# Reading a nanobody interface on a DUF2171 protein, swap by swap

The starting design is a nanobody modelled against a DUF2171 domain-containing protein from Burkholderiaceae, with both its CDR loops and its framework touching the target.

Target: MNCKPGDLAITTTRGRSIDVATPGILGRVVEVVRAASSHEVFVSTAGARFQFTGTSPAWVVKSRDLLPWKSGAGPNAGQVHFFHERPVQDAVLLPLGGVPVHDEQHDEVPA

Starting nanobody: DVQLQASGGGSVQAGGSLRLSCVASQNILDILLMGWYRQVPGSQRERVALIDRIGPYYAGSVEGRFTISRDNAKNSIYLQMNNLKPEDSAVYYCRALADRFYWGQGTQVTVSS

Backbone model:
């Protein structure tokens, strides 16, 4: 697990081949709120109901701006909606808190 | 590659102020995130303040006392540090996120009682 509740983090693949379906979700500074629950439902600013169905570890995150989320299934499949909070995979979150000296040699974040 | 030149460190008494500057070698409009970390001997570099296109992010210990700002014309960020405390003593490092993270050289801040 890369993160813990309360962390400030940035969304990035760090050059890895990780599928990120939602346009605009990378490069975002977010606060990690809590672990995301399986099948948890989130409500967009427009009232659409999206369900988290991911099987990888994930965190509920929030940002000063709204966060995009593209549904993969259900009545809103393929649509991008905007949320105050949404789940994001732990694998695409990089904490911005403390930085060990060794890690700075390998840090890489796509713009 | 991004080069970062930090300056403005020094010694002050508790309650004093200092202003740190960091100049980037490229247009900071192309840099996703910039800010300041600090380090005391034997510890990790810890986040102090960051700034992106939306606005600033502060560590809780400095919120209300420190202000980070950006001057796009000078390719610079600044850290205004007010009401300094002995626990703020550290080496301060500028950090930027572009294609990857880059560090500047440290500048020493020493706050005496």
């Amino acid at each position: 697990m890369n993160c813990k509740p309360g962390d400030l983090a940035i969304t990035t693949t760090r050059g890895r081949s990780i599928d990120v379906a939602t346009p605009g979700i990378l490069g975002r500074v977010v606060e990690v709120v809590r672990a995301a629950s399986s099948h948890e439902v989130f409500v967009s600013t427009a009232g659409a109901r999206f369900q988290f169905t991911g099987t990888s570890p994930a965190w509920v995150v929030k940002s000063r701006d709204l966060l995009p989320w593209k549904s993969g299934a259900g009545p809103n499949a393929g649509q991008v909606h905007f949320f105050h909070e949404r789940p994001v995979q732990d694998a695409v979150l990089l904490p911005l808190g403390g930085v060990p000296v060794h890690d700075e040699q390998h840090d890489e974040v796509p713009a | 590659d991004v080069q970062l030149q930090a300056s403005g460190g020094g010694s002050v008494q508790a309650g004093g102020s200092l202003r740190l500057s960091c100049v980037a070698s490229q247009n900071i409009l192309d840099i996703l995130l910039m800010g300041w970390y600090r380090q005391v001997p034997g510890s990790q570099r810890e986040r102090v303040a960051l700034i992106d296109r939306i606005g600033p992010y502060y560590a809780g210990s400095v919120e209300g006392r420190f202000t980070i700002s950006r001057d796009n014309a000078k390719n610079s960020i600044y850290l205004q540090m007010n009401n300094l405390k002995p626990e703020d003593s550290a080496v301060y490092y500028c950090r930027a996120l572009a294609d990857r993270f880059y560090w500047g050289q440290g500048t020493q801040v020493t706050v005496s009682s």

Numbering is sequential along each chain, not by an antibody scheme. All structures and effects here are computed, and none has been confirmed by experiment.

The binder's L33, L50, Y57, L97 and F101 cover a hydrophobic surface made of target L8, I10, V29, L94 and L96. Binder I54 and P56 lie by the target loop carrying R64 and D65. In the framework, Y37 and R45 hydrogen-bond to the backbone of target L96 and V99, respectively. Each step makes one swap in the parent sequence, meaning the best design so far, and is compared with it.

## 1. R95→Y

The predicted effect of R95→Y in CDR3 is negative. The arginine only grazes target V99, and the tyrosine only grazes target L96. Meanwhile, binder F101 loses its contact with that leucine, so the new ring may disturb a useful neighbor while adding little itself. R95 stays.

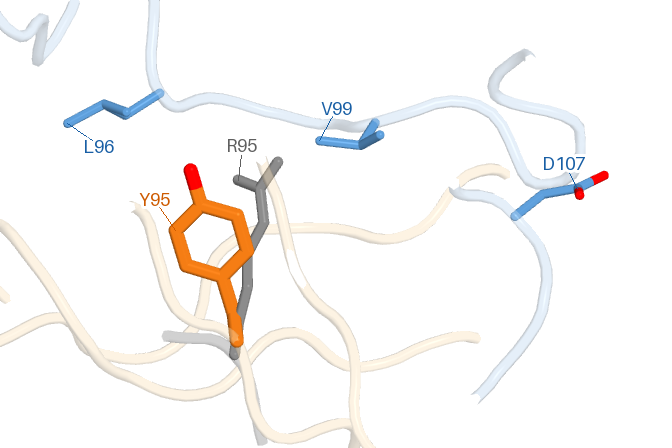
R95→Y near target L96, V99 and D107, with the old side chain gray, the new one orange and target residues blue. Only one of the repeated predictions is pictured each time, with dashes for its possible hydrogen bonds; the text goes by what most predictions agree on, which may be fewer bonds.

## 2. I54→Y

I54→Y in CDR2 is predicted to be harmless, with no clear gain. Both side chains rest against target R64 and D65. Tyrosine adds a hydrogen bond to D65, and binder F101 gains a backbone hydrogen bond with target D107, but these bring no net advantage. The parent sequence keeps I54.

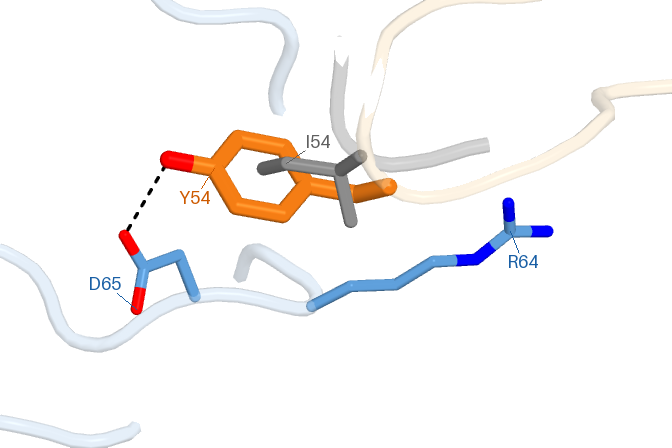
I54→Y beside target R64 and D65.

## 3. L32→M

L32→M in CDR1 is computed to be neutral. Leucine sits against target G27, whereas the more flexible methionine just brushes it. That contact seems to contribute little, and L32 is retained.

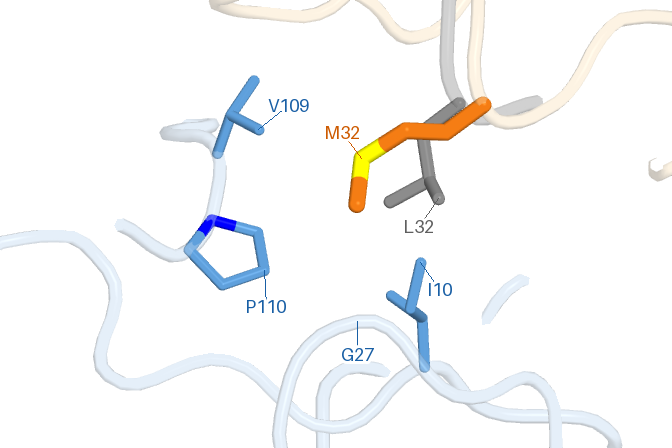
L32→M with target I10, G27, V109 and P110.

## 4. A98→F

A98→F in CDR3 is expected to make little difference. Alanine has no consistent target contact, and even the much larger phenylalanine only skims target V109. The swap is not kept.

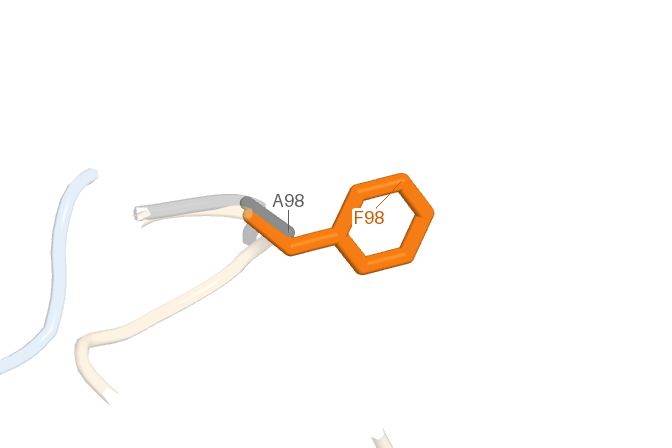
A98→F, with no target residue close enough to draw.

## 5. L97→E

L97→E in CDR3 is predicted to weaken binding sharply. Leucine nestles against target I10 and V109, while the glutamate variant cannot be placed reliably on the target. There are no new contacts to interpret, but burying a carboxylate among hydrocarbon side chains is costly and is a likely cause. L97 stays.

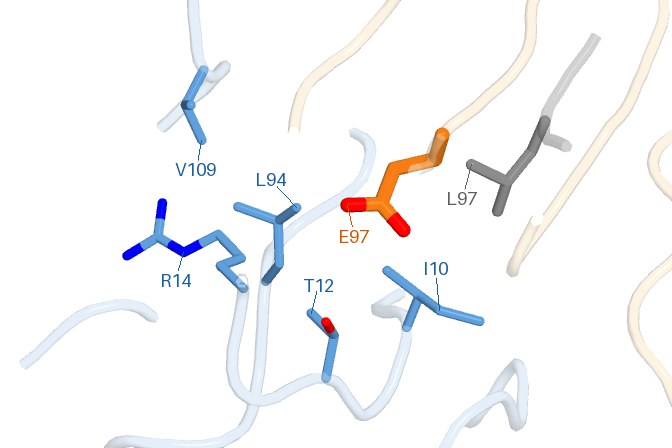
L97→E among target I10, T12, R14, L94 and V109.

## 6. F101→K

F101→K in CDR3 is expected to hurt. The phenyl ring contacts target L94, L96 and V109. Lysine still reaches L94 and V109 and forms salt bridges with target E104 and D107, but it leaves L96, as does binder R47. Charge pairs must compete with water, and here they apparently fail to repay the lost hydrophobic cover. F101 remains.

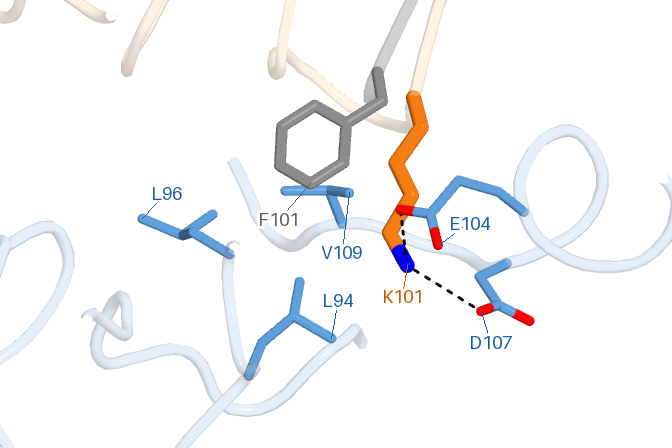
F101→K with target L94, L96, E104, D107 and V109.

## 7. L50→M

L50→M in CDR2 is computed to be unfavorable. The side chain trades target L96 for target L8, and binder L33 also loses touch with L96. A new backbone hydrogen bond from binder G55 to target R64 does not appear to compensate. As in steps 1 and 6, a poorer result comes with thinner coverage of target L96. L50 is kept.

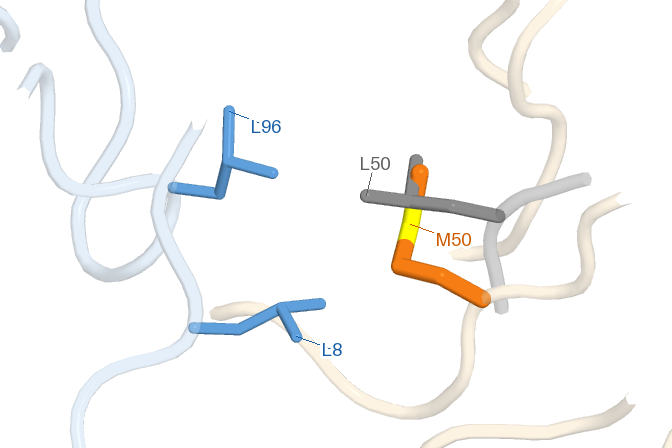
L50→M near target L8 and L96.

## 8. A98→L

The predicted effect of A98→L is negligible. Neither side chain holds a contact with the target, so the added hydrophobic bulk has nothing to bury against. The parent sequence is still the starting design.

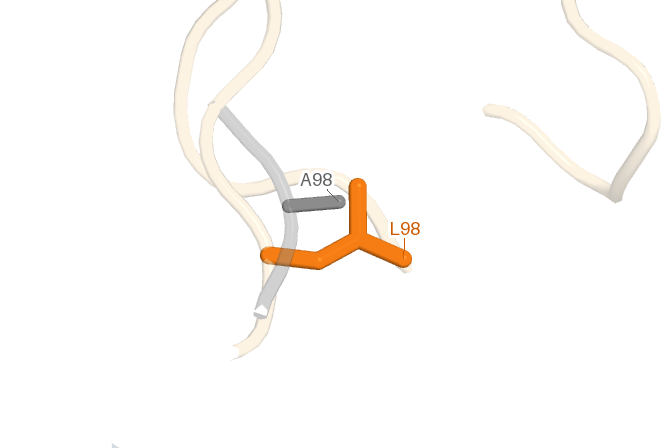
A98→L, with no target residue within drawing range.

## 9. Y57→W

Y57→W in CDR2 is predicted to strengthen binding. Tyrosine touches target L8, V29 and R64; tryptophan keeps the hydrophobic partners and lets go of R64. The pose also shifts. Binder D52 now hydrogen-bonds to the backbone of target V29, and binder R53 lies against target G24 and bonds to its backbone. Binder Y37, L50 and P56 give up contacts with target V99, L96 and R64, respectively.

The broader indole may suit L8 and V29 better, though the gain could also come from the reseating of CDR2. W57 enters the parent sequence.

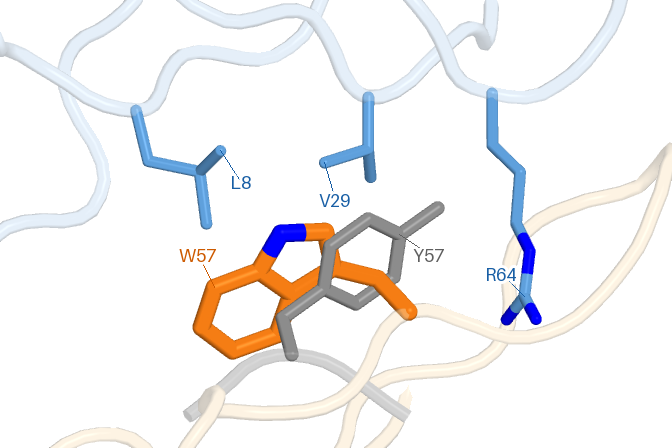
Y57→W beside target L8, V29 and R64.

## 10. I54→Y

On the W57 background, I54→Y is predicted to be helpful. In the shifted pose, isoleucine lies by target R28 and D65. Tyrosine instead settles against target G27 and R28 and hydrogen-bonds to the backbone of G24, which binder R53 releases.

This same swap was neutral in step 2, where it faced target R64 and D65. The new surroundings probably explain the difference: glycine leaves backbone exposed for a flat ring to lie on. Y54 is carried forward.

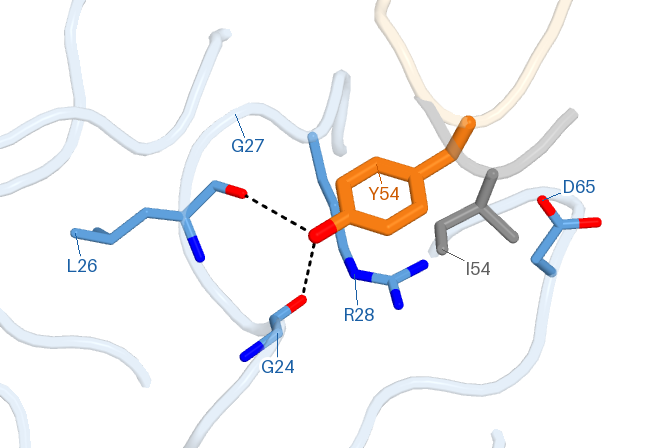
I54→Y with target G24, L26, G27, R28 and D65.

## 11. L33→I

L33→I in CDR1 has a negative predicted effect. Both isomers contact target I10, V29 and L96. Binder L32 gains target I10 and T12, while binder L50 loses target V29. The contacts do not clearly explain the drop, though isoleucine branches closer to the backbone and may fit less comfortably. L33 stays.

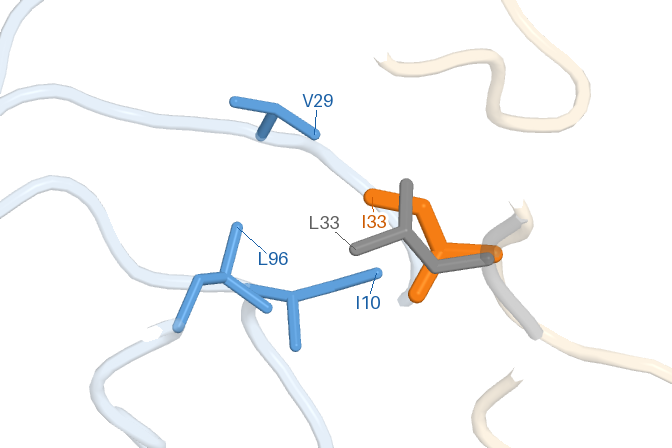
L33→I among target I10, V29 and L96.

## 12. A98→V

A98→V is expected neither to help nor to hurt. Valine, like alanine, makes no lasting target contact. The pose shifts, and binder Q44, R45 and E46 all lose hold of target V99, which suggests that this framework edge is not decisive. A98 remains.

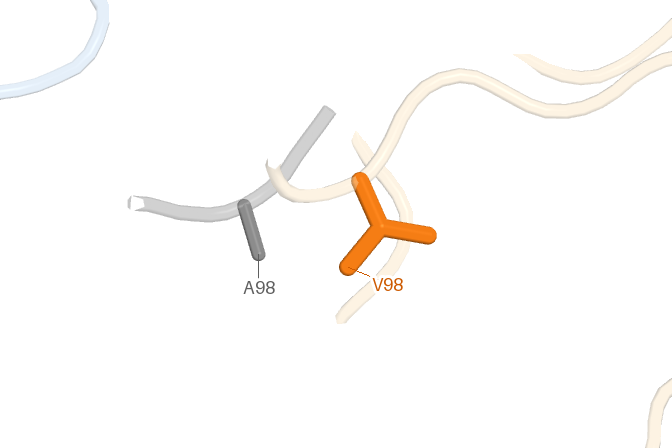
A98→V, with no target residue near enough to show.

## 13. F101→L

F101→L is computed to be strongly unfavorable. Phenylalanine spans target L94 and L96, but the smaller leucine keeps no stable contact. Binder L32 picks up target I10 and T12 without rescuing the design. Together with the lysine result, this suggests that the site needs both reach and a broad nonpolar face. F101 is retained.

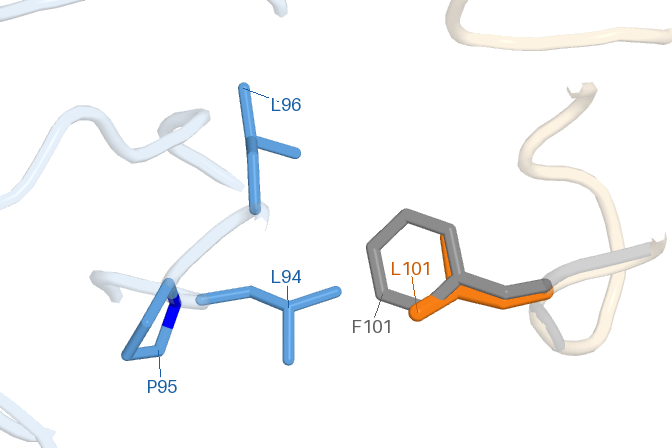
F101→L next to target L94, P95 and L96.

## 14. D99→E

D99→E in CDR3 is predicted to be harmless but no improvement. Neither acid engages the target consistently. Binder L32 again gains target I10 and T12, with no evident benefit, and the parent sequence keeps D99.

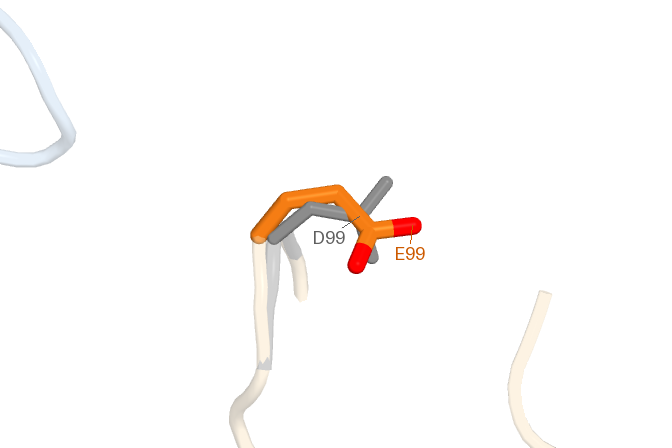
D99→E, with the old binder laid onto the new pose and no target residue close enough to draw.

## 15. W57→M

W57→M is expected to hurt badly. Tryptophan bridges target L8 and V29, whereas methionine reaches only V29. The framework loosens too: binder Q44 and E46 lose target V99 and V101, respectively, and binder R47 loses its hydrogen bond to the backbone of target G98, although binder Y37 now touches that glycine. A large, rigid ring seems to seat the binder in a way that a slim chain cannot. W57 stays.

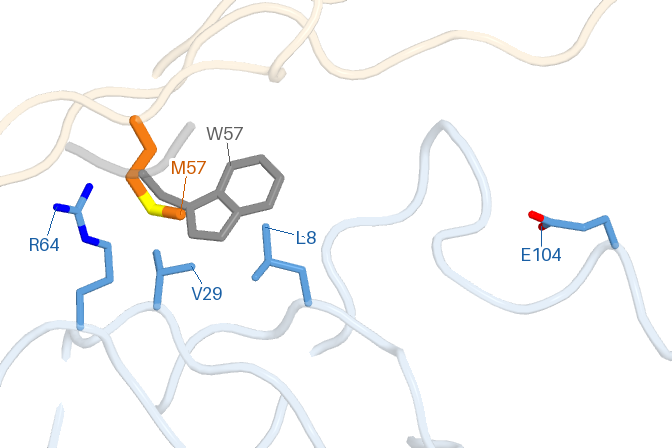
W57→M with target L8, V29, R64 and E104.

## 16. D52→N

The predicted effect of D52→N in CDR2 is positive. Aspartate contacts target V29 and hydrogen-bonds to its backbone, while asparagine bonds to the backbone of target G27 instead. Elsewhere, binder W103 gains target P110 and binder L50 loses target V29. A neutral amide can donate as well as accept hydrogen bonds, and is probably cheaper than a charge to bury beside this hydrophobic surface. N52 joins the parent sequence.

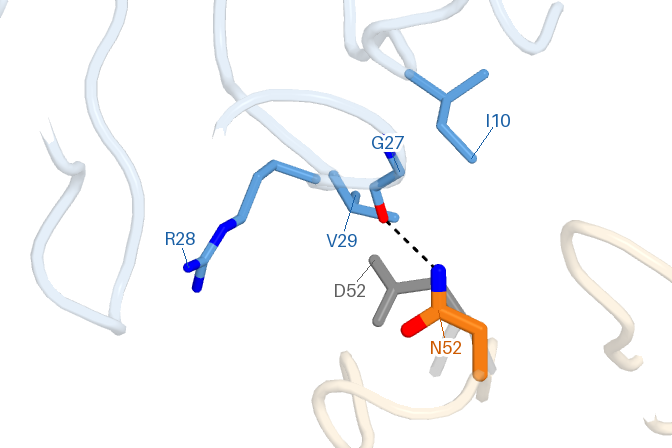
D52→N near target I10, G27, R28 and V29.

## 17. L33→S

L33→S is predicted to weaken binding severely. Leucine fills the space between target I10, V29 and L96, and with serine the modelling finds no dependable binding position. A small polar side chain would presumably leave that space empty. Since isoleucine also fell short, both shape and hydrophobicity appear to count. L33 is kept.

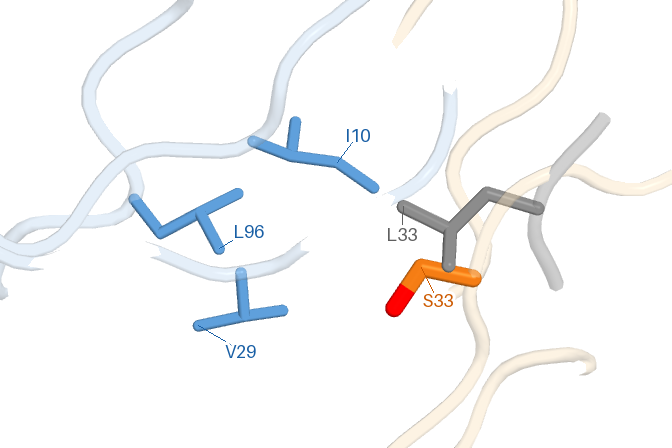
L33→S with target I10, V29 and L96.

## What the predictions favor

The best design overall carries D52→N/I54→Y/Y57→W, all in CDR2. It is computed to be far more favorable than the start, and its interface is modelled with confidence.

Final nanobody: DVQLQASGGGSVQAGGSLRLSCVASQNILDILLMGWYRQVPGSQRERVALINRYGPWYAGSVEGRFTISRDNAKNSIYLQMNNLKPEDSAVYYCRALADRFYWGQGTQVTVSS

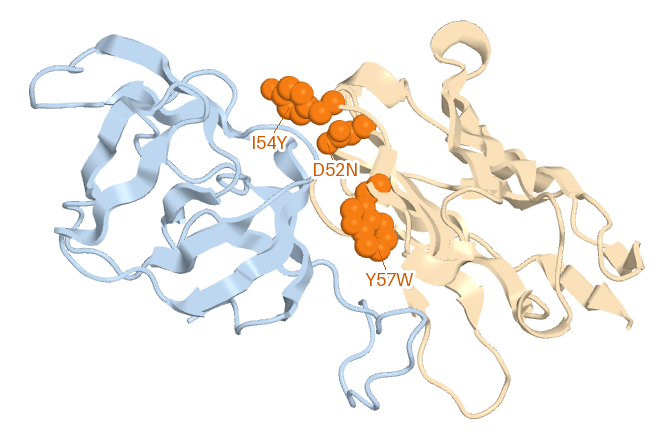
The final complex, with the target pale blue, the binder pale orange and side chains that differ from the start as orange spheres.

Above all, the predictions favor close hydrophobic coverage of target L8, I10, V29, L94 and L96. On the binder, that means leucine at 33 against I10, V29 and L96, leucine at 97 against I10 and L94, phenylalanine at 101 across L94 and L96, and tryptophan at 57 across L8 and V29.

Beside this patch, the target offers backbone for hydrogen bonds. With W57 in place, neutral polar side chains are preferred there: binder N52 at target G27 and binder Y54 at target G24. Binder Y37, R45, R47 and R95 bond to the target backbone from L96 to V99, and binder E63 pairs with target R64, though of these positions only 95 is tested.

The predictions argue against putting charge at binder 97 or 101, even when salt bridges form, and against shrinking 33, 57 or 101. Isoleucine at 33, methionine at 50 and tyrosine at 95 are also disfavored. The swaps tried at 32, 98 and 99 change little, so the attention belongs on the side chains that fit the hydrophobic patch and the backbone next to it.